The starting design is a nanobody directed at ThiS, a thiamine biosynthesis protein from a gammaproteobacterium. All structures and binding effects here are computed and would need confirmation by experiment.

Target sequence: MTIYYYSFIDMNIFINQEKKFVEENTNLNLLLKKLRIEDKYLAIEVNLEIIPKSKYSQYIIKENDKIEIIRAVGGG

Starting design: QVQLQESGGGLVQAGGSLRLSCAASGSTSGIRLMGWYRQAPGKLRELVAAIFRQGYTVYADSVKGRFTISRDNAKNTVYLQMNSLKAEDTAVYYCNANVRLGGGSADYWGQGTQVTVSS

Structure prediction before any mutation:
Amino acid sequence: MTIYYYSFIDMNIFINQEKKFVEENTNLNLLLKKLRIEDKYLAIEVNLEIIPKSKYSQYIIKENDKIEIIRAVGGG
Amino acid sequence: QVQLQESGGGLVQAGGSLRLSCAASGSTSGIRLMGWYRQAPGKLRELVAAIFRQGYTVYADSVKGRFTISRDNAKNTVYLQMNSLKAEDTAVYYCNANVRLGGGSADYWGQGTQVTVSS
Repeated sequence: MTIYYYSFIDMNIFINQEKKFVEENTNLNLLLKKLRIEDKYLAIEVNLEIIPKSKYSQYIIKENDKIEIIRAVGGG
Repeated sequence: QVQLQESGGGLVQAGGSLRLSCAASGSTSGIRLMGWYRQAPGKLRELVAAIFRQGYTVYADSVKGRFTISRDNAKNTVYLQMNSLKAEDTAVYYCNANVRLGGGSADYWGQGTQVTVSS
């Protein structure tokens, strides 16, 4: 039996100015899914640059990325 | 502090057009998005359209193809061009701005402008 040790390296990032931890190789699609955020009426800025929705699966989150998830507020 | 002033509302026949304007003043450098919401009597306020700093836009499904949001950055003003208006578009339209702050963000709202679409 072979036992594999996974590296438990969670990266520090910032989401809406709050410190969060995510696994290495997390992309923006996976982030939204983990946060249970519907990908509608929003934009994502990473380090002050908007990442187009078509690139969410291609953008791999990096250590200390500053991510702003900007949603148009729904009715109250 | 951001102040928002809407204009351009009024009475129009179904099938007609209106253009709403929203001018932002005050501490506008932190604005991340501006948008239009609407509220009809007895209903919740709903998003109509929003435009983000880099020009990315989003629309409610009910207005896609009929409404266009645009921005004049030099005037800190957003516009909502409303074409092919329907009775269902009757509402008070509110301008919104979301502003980045040191510990989060804040939403600012205008006073609203009435749009009435007669059949």

Numbering runs sequentially along each chain, not by an antibody scheme. The binder's CDR1 rests Arg32 and Leu33 on the target's Ile70, and Arg32 forms a salt bridge with target Glu68. In CDR2, Phe52 covers the target's Leu42, Ala43 and Ile70, while Arg53 pairs with target Glu45 and hydrogen-bonds to the Leu48 backbone. Binder Gln54, Tyr56 and Val58 meet target Ile50, Ala43 and Tyr41, respectively. Framework Tyr37 lies along the target's Val73 and Gly74, and framework Leu47 against its Tyr41 and Ala72.

The binder carrying Tyr56Ile and Asn98Gln is predicted to outperform the starting design. In CDR2, position 56 trades contact with the target's Ala43 for hydrophobic packing on Ile50. In CDR3, Asn98 has no stable partner, whereas Gln98, one methylene longer, hydrogen-bonds to the backbone of target Arg71. Either could contribute, and this variant becomes the working design.

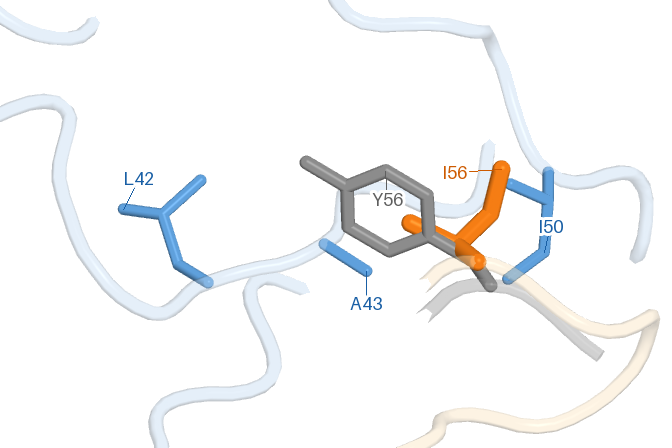
Tyr56Ile beside target Leu42, Ala43 and Ile50, with the old side chain gray, the new one orange and target residues blue. Throughout, dashed lines are the polar contacts of just the one model drawn; the discussion ignores those that don't recur across predictions.

Phe52His with Ile56Pro may render the binder far less potent than the working design. The model cannot place this variant reliably, so its new contacts are unknown. Histidine puts a polar ring where Phe52 covers the target's Leu42, Ala43 and Ile70, and proline constrains CDR2 where Ile56 meets target Ile50. Neither is kept.

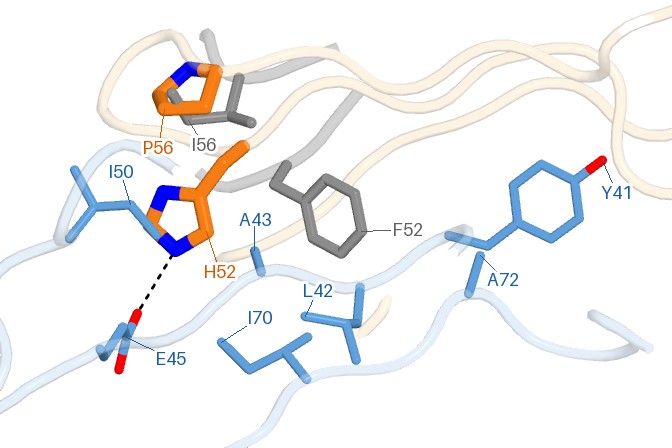
Phe52His and Ile56Pro near target Leu42, Ala43, Ile50 and Ile70.

Variant Arg32Ser/Leu33Ala is computed to be strongly affinity-lowering and is dropped. No dependable pose emerges. Serine cannot reproduce Arg32's salt bridge to target Glu68 and offers little to pack on Ile70. Leu33 only grazes the target in the working design, so losing the arginine is the more obvious suspect, though the two are not separated.

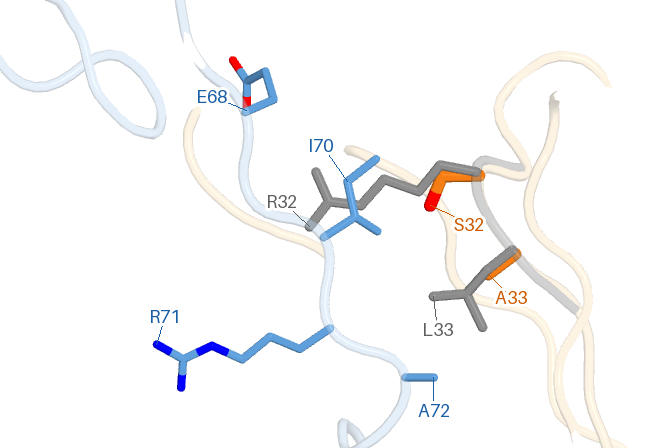
Arg32Ser and Leu33Ala near target Glu68, Ile70, Arg71 and Ala72.

Modelling Arg32Lys, Leu33Met, Ile56Tyr and Val58Ile together suggests better binding. Lys32 keeps the salt bridge and lays its chain against the target's Glu68 and Ile70. Flexible Met33 packs on target Ile70 and Ala72, which leucine only brushes. The restored Tyr56 spans the target's Ala43, Ile50 and Pro52, while Ile58 stays on Tyr41. In CDR3, Arg100 gains a salt bridge to target Glu45 and Leu101 a backbone hydrogen bond to Gln17. Fuller packing plausibly helps, although binder Phe52 loses target Leu42. All four mutations enter the working design.

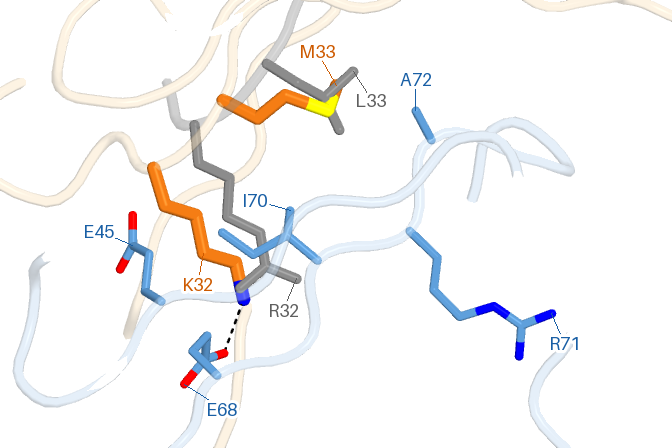
Arg32Lys and Leu33Met near target Glu68, Ile70 and Ala72.

Relative to the working design, Phe52Leu with Asp107Asn makes the predicted interaction much weaker. Leu52 still reaches the target's Ala43 and Ile70, but with a smaller, nonplanar side chain. Its neighbors adjust, with Met33 leaving target Ala72 and Gln54 exchanging its bond to the Ile50 backbone for one to Glu45. CDR3 position 107 is peripheral with either residue. The pair is set aside.

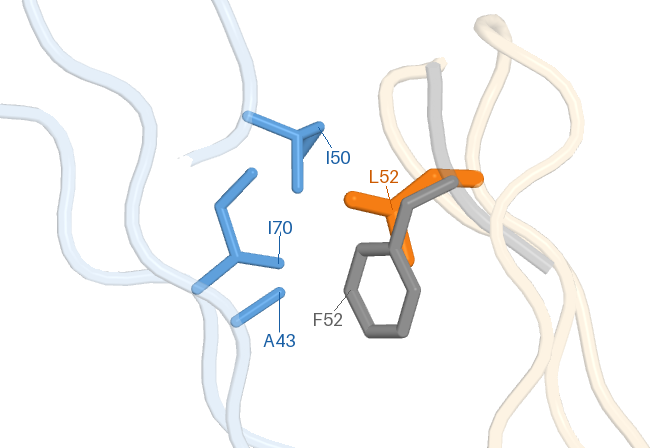
Phe52Leu near target Ala43, Ile50 and Ile70.

By the model's reckoning, the Phe52Leu/Gly103Gln variant is a much weaker binder, and it is not kept. In CDR3, Gln103 retains the backbone hydrogen bond to target Gln17 and adds packing there. Leu52 keeps its partners, but binder Gln54 again loses the target's Ile50 backbone, and Lys32 comes off Ile70. A similar disturbance with a different second mutation points toward leucine fitting this site poorly.

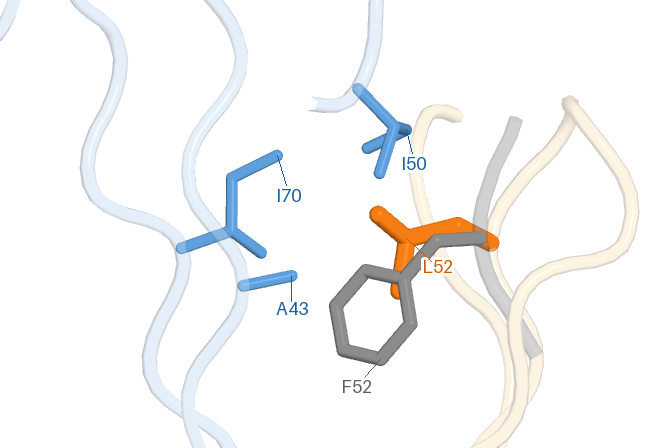
Phe52Leu with target Ala43, Ile50 and Ile70.

With Ile58Val and Gln98Asn, the binder is expected to underperform the working design. Both mutations restore shorter starting residues. Val58 still packs on target Tyr41, but Asn98 loses the bond to the Arg71 backbone and only skims Ile70. The binder's Arg100 also loses target Glu45, and Gly103 loses Gln17. This is consistent with glutamine's reach helping to hold CDR3, without isolating it. Ile58 and Gln98 stay.

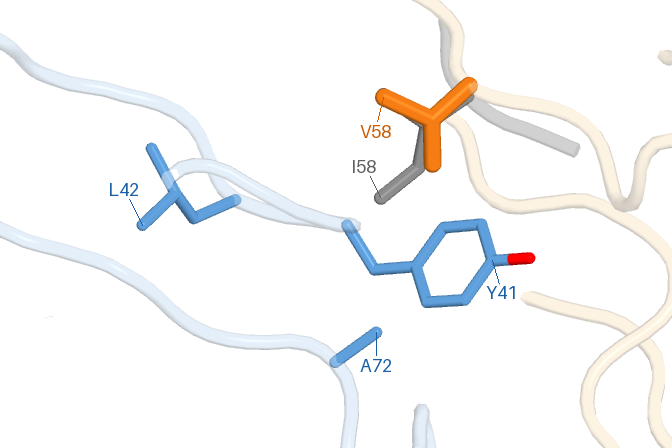
Ile58Val near target Tyr41, Leu42 and Ala72.

Phe52Met, Arg53Asn, Gln98Arg and Gly104Gln together may render the binder far less potent. Its placement is too uncertain to read contacts from. The mutations remove the ring over target Ala43 and Ile70, the charge facing Glu45 and the amide bonded to Arg71, and replace a glycine beside Gln17. The loss cannot be apportioned, and none is retained.

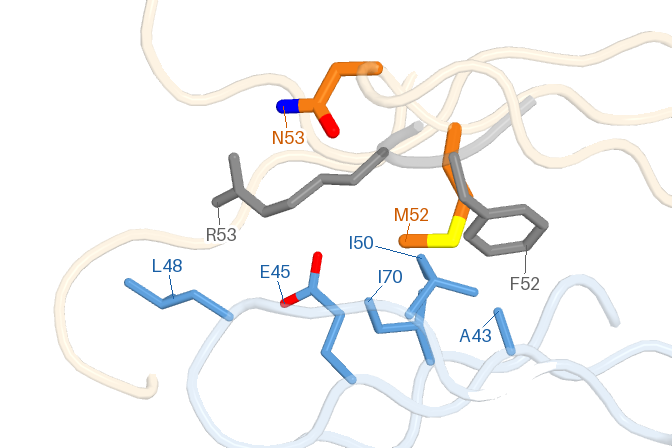
Phe52Met and Arg53Asn near target Ala43, Glu45 and Ile70.

Variant Tyr59His/Gly102Arg is computed to be affinity-enhancing. Position 59 in CDR2 has only glancing contact with target Tyr41 before and after, and the same holds for CDR3 position 102 and target Gln17. The contacts do not explain the gain. Both mutations join the working design.

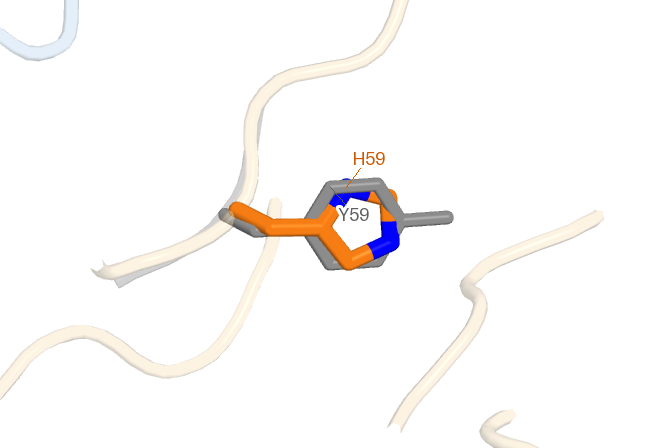
Tyr59His, with no target residue close enough to be drawn.

Modelling Gly30Ser with Arg53Leu suggests poorer binding. Position 30 in CDR1 stays clear of the target either way. Arg53 both packs against and pairs with target Glu45, whereas uncharged Leu53 finds no lasting contact, and binder Tyr56 slips off target Pro52. The missing salt bridge is the likely cost, and the working design is unchanged.

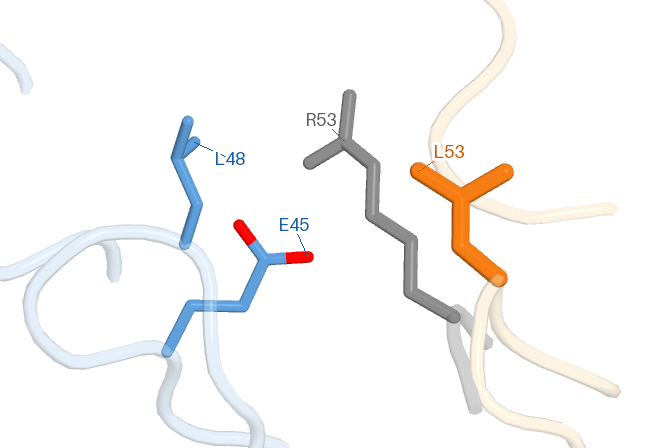
Arg53Leu near target Glu45 and Leu48.

Relative to the working design, Gln54Phe with Tyr56Phe makes the modelled interaction much weaker. Gln54 hydrogen-bonds to the backbone of the target's Leu48 and Ile50, and a phenyl ring, lacking polar groups, merely brushes that loop. Phe56 keeps target Ala43 and Ile50 but loses Pro52. Since isoleucine at 56 appears in an earlier working design, the lost amide seems the likelier cause. Both are discarded.

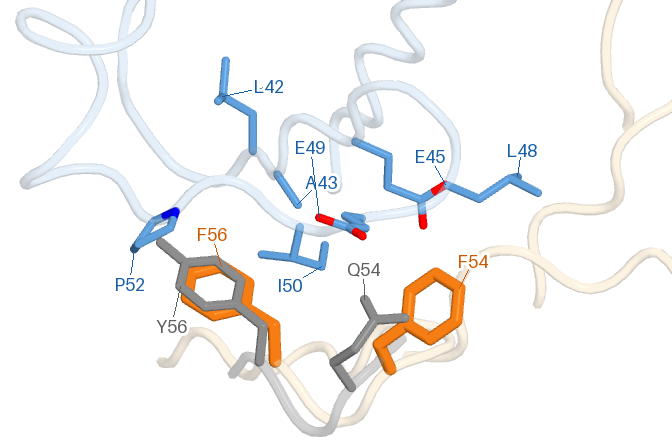
Gln54Phe and Tyr56Phe near target Ala43, Leu48, Ile50 and Pro52.

By the model's reckoning, the Arg100Ser/Gly103Ser variant binds far more weakly and is dropped. In the current working design, Arg100 packs on target Gln17 and makes its salt bridge with Glu68, while the Gly103 backbone bonds to Gln17. Neither serine holds a contact. Binder Met33, Tyr37 and Tyr56 also lose packing, suggesting that this CDR3 grip steadies the wider interface.

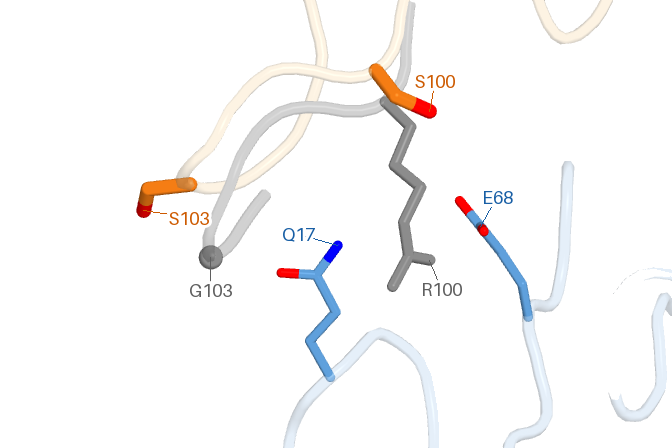
Arg100Ser and Gly103Ser near target Gln17 and Glu68.

The binder carrying Lys32Arg and Arg53Thr is predicted to fall far short of the working design. Arg32 preserves the salt bridge to target Glu68 and the packing on Ile70, but short, neutral Thr53 loses Glu45 entirely. The binder's Gln54 and Gln98 also release the target's Ile50 and Arg71 backbones. Position 53 is the more probable culprit, and neither mutation is kept.

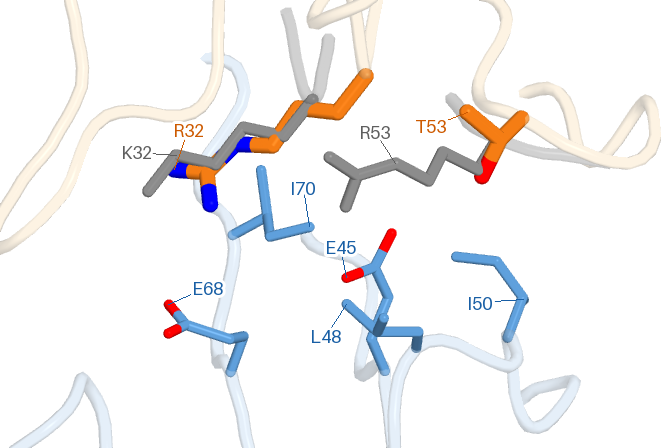
Lys32Arg and Arg53Thr near target Glu45, Glu68 and Ile70.

Phe52Leu with Gly104Leu may leave the binder much less potent. Here Leu52 keeps target Ala43 but swaps Ile70 for Ile50, and binder Gln54 once more loses the Ile50 backbone. Leu104 lacks glycine's backbone bond to target Gln17, and binder Leu101 loses its own, perhaps because the loop needs glycine's conformational freedom. The working design stands.

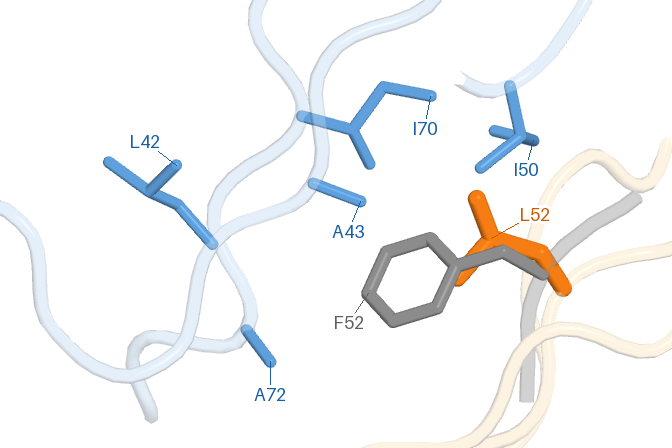
Phe52Leu near target Ala43, Ile50 and Ile70.

Variant Gln54Leu/Tyr56Glu/Ile58Met/Gly104Gln is computed to be strongly affinity-lowering and is set aside. The model settles on no reliable arrangement. Leucine cannot make Gln54's side-chain hydrogen bonds, and glutamate puts a charge where Tyr56 covers the target's nonpolar Ala43, Ile50 and Pro52. The changes facing target Tyr41 and Gln17 may add to the loss.

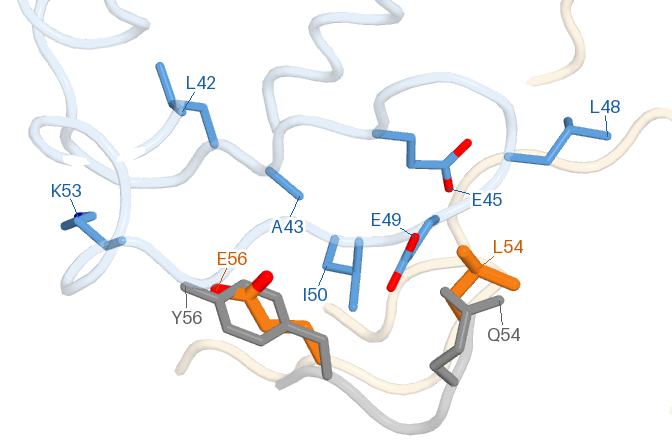
Gln54Leu and Tyr56Glu near target Ala43, Leu48 and Ile50.

Modelling Arg53Ser with Tyr56Asp suggests far poorer binding, with no trustworthy pose. The pair removes the positive partner of target Glu45 and replaces the ring over Ile50 and Pro52 with a small acid. CDR2 thus becomes more negative beside an acidic target residue, a plausible mismatch. Neither is carried forward.

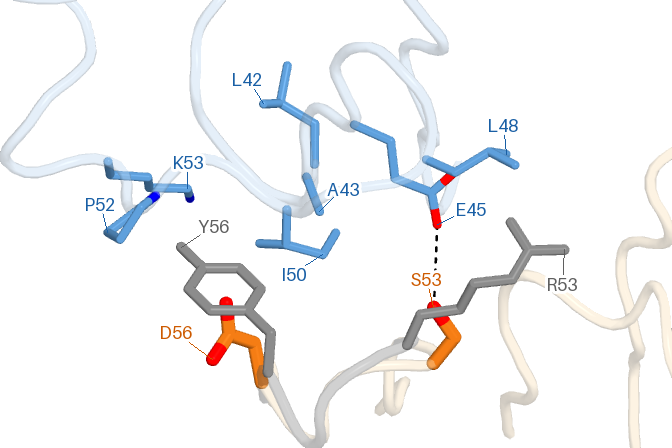
Arg53Ser and Tyr56Asp near target Glu45, Ile50 and Pro52.

Relative to the working design, Phe52Leu, Gln54Pro, Gly103Trp and Gly104Met make the predicted interaction far weaker. The pose is unresolved. CDR2 gives up both its central ring and the amide that bonds to the target's Leu48 and Ile50, while bulky residues replace two glycines facing target Gln17. Any of these could matter, and the variant is discarded.

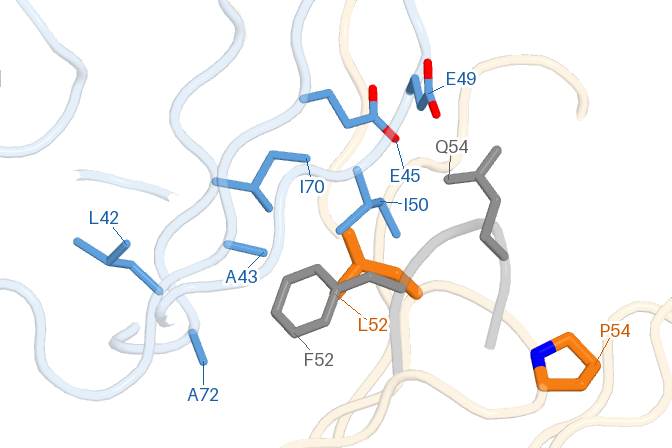
Phe52Leu and Gln54Pro near target Ala43, Ile50 and Ile70.

The best design overall carries Arg32Lys, Leu33Met, Val58Ile, Tyr59His, Asn98Gln and Gly102Arg. It is predicted to bind far better than the start, with moderate confidence in the modelled interface.

Final design: QVQLQESGGGLVQAGGSLRLSCAASGSTSGIKMMGWYRQAPGKLRELVAAIFRQGYTIHADSVKGRFTISRDNAKNTVYLQMNSLKAEDTAVYYCNAQVRLRGGSADYWGQGTQVTVSS

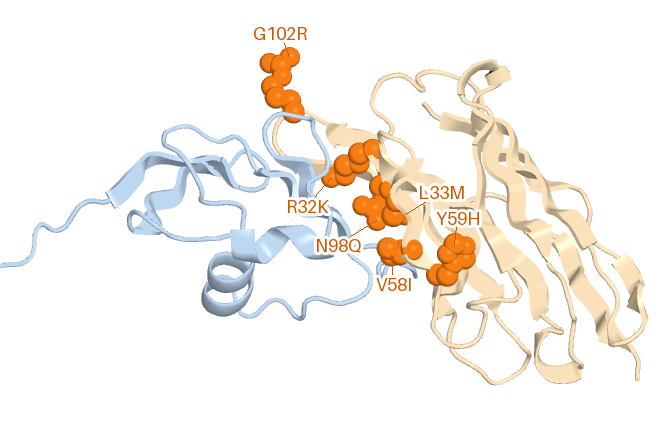
The final complex, with the target pale blue, the binder pale orange and side chains that differ from the start as orange spheres.

Against this target, the predictions favor hydrophobic cover over Ala43, Ile50, Ile70 and Ala72, supplied by the binder's Phe52, Met33 and Tyr56. Binder Leu47 and Ile58 extend it to target Tyr41, and Tyr37 holds the segment from Ala72 to Gly74. Around that patch they favor long, positive side chains, with Arg53 facing target Glu45, and Arg100 and Lys32 (or arginine) facing Glu68. Glutamines at binder positions 54 and 98 reach the target's backbone, while glycines at 103 and 104 suit the approach to target Gln17.

The predictions disfavor replacing the binder's Phe52, even with leucine or methionine, and removing the charges at 32, 53 or 100. They also disfavor nonpolar residues at 54, acids or proline at 56, and larger residues at 103 and 104. Every mutation comes with at least one other, so these preferences are inferred from combinations and are firmest where they recur, at positions 52 and 53.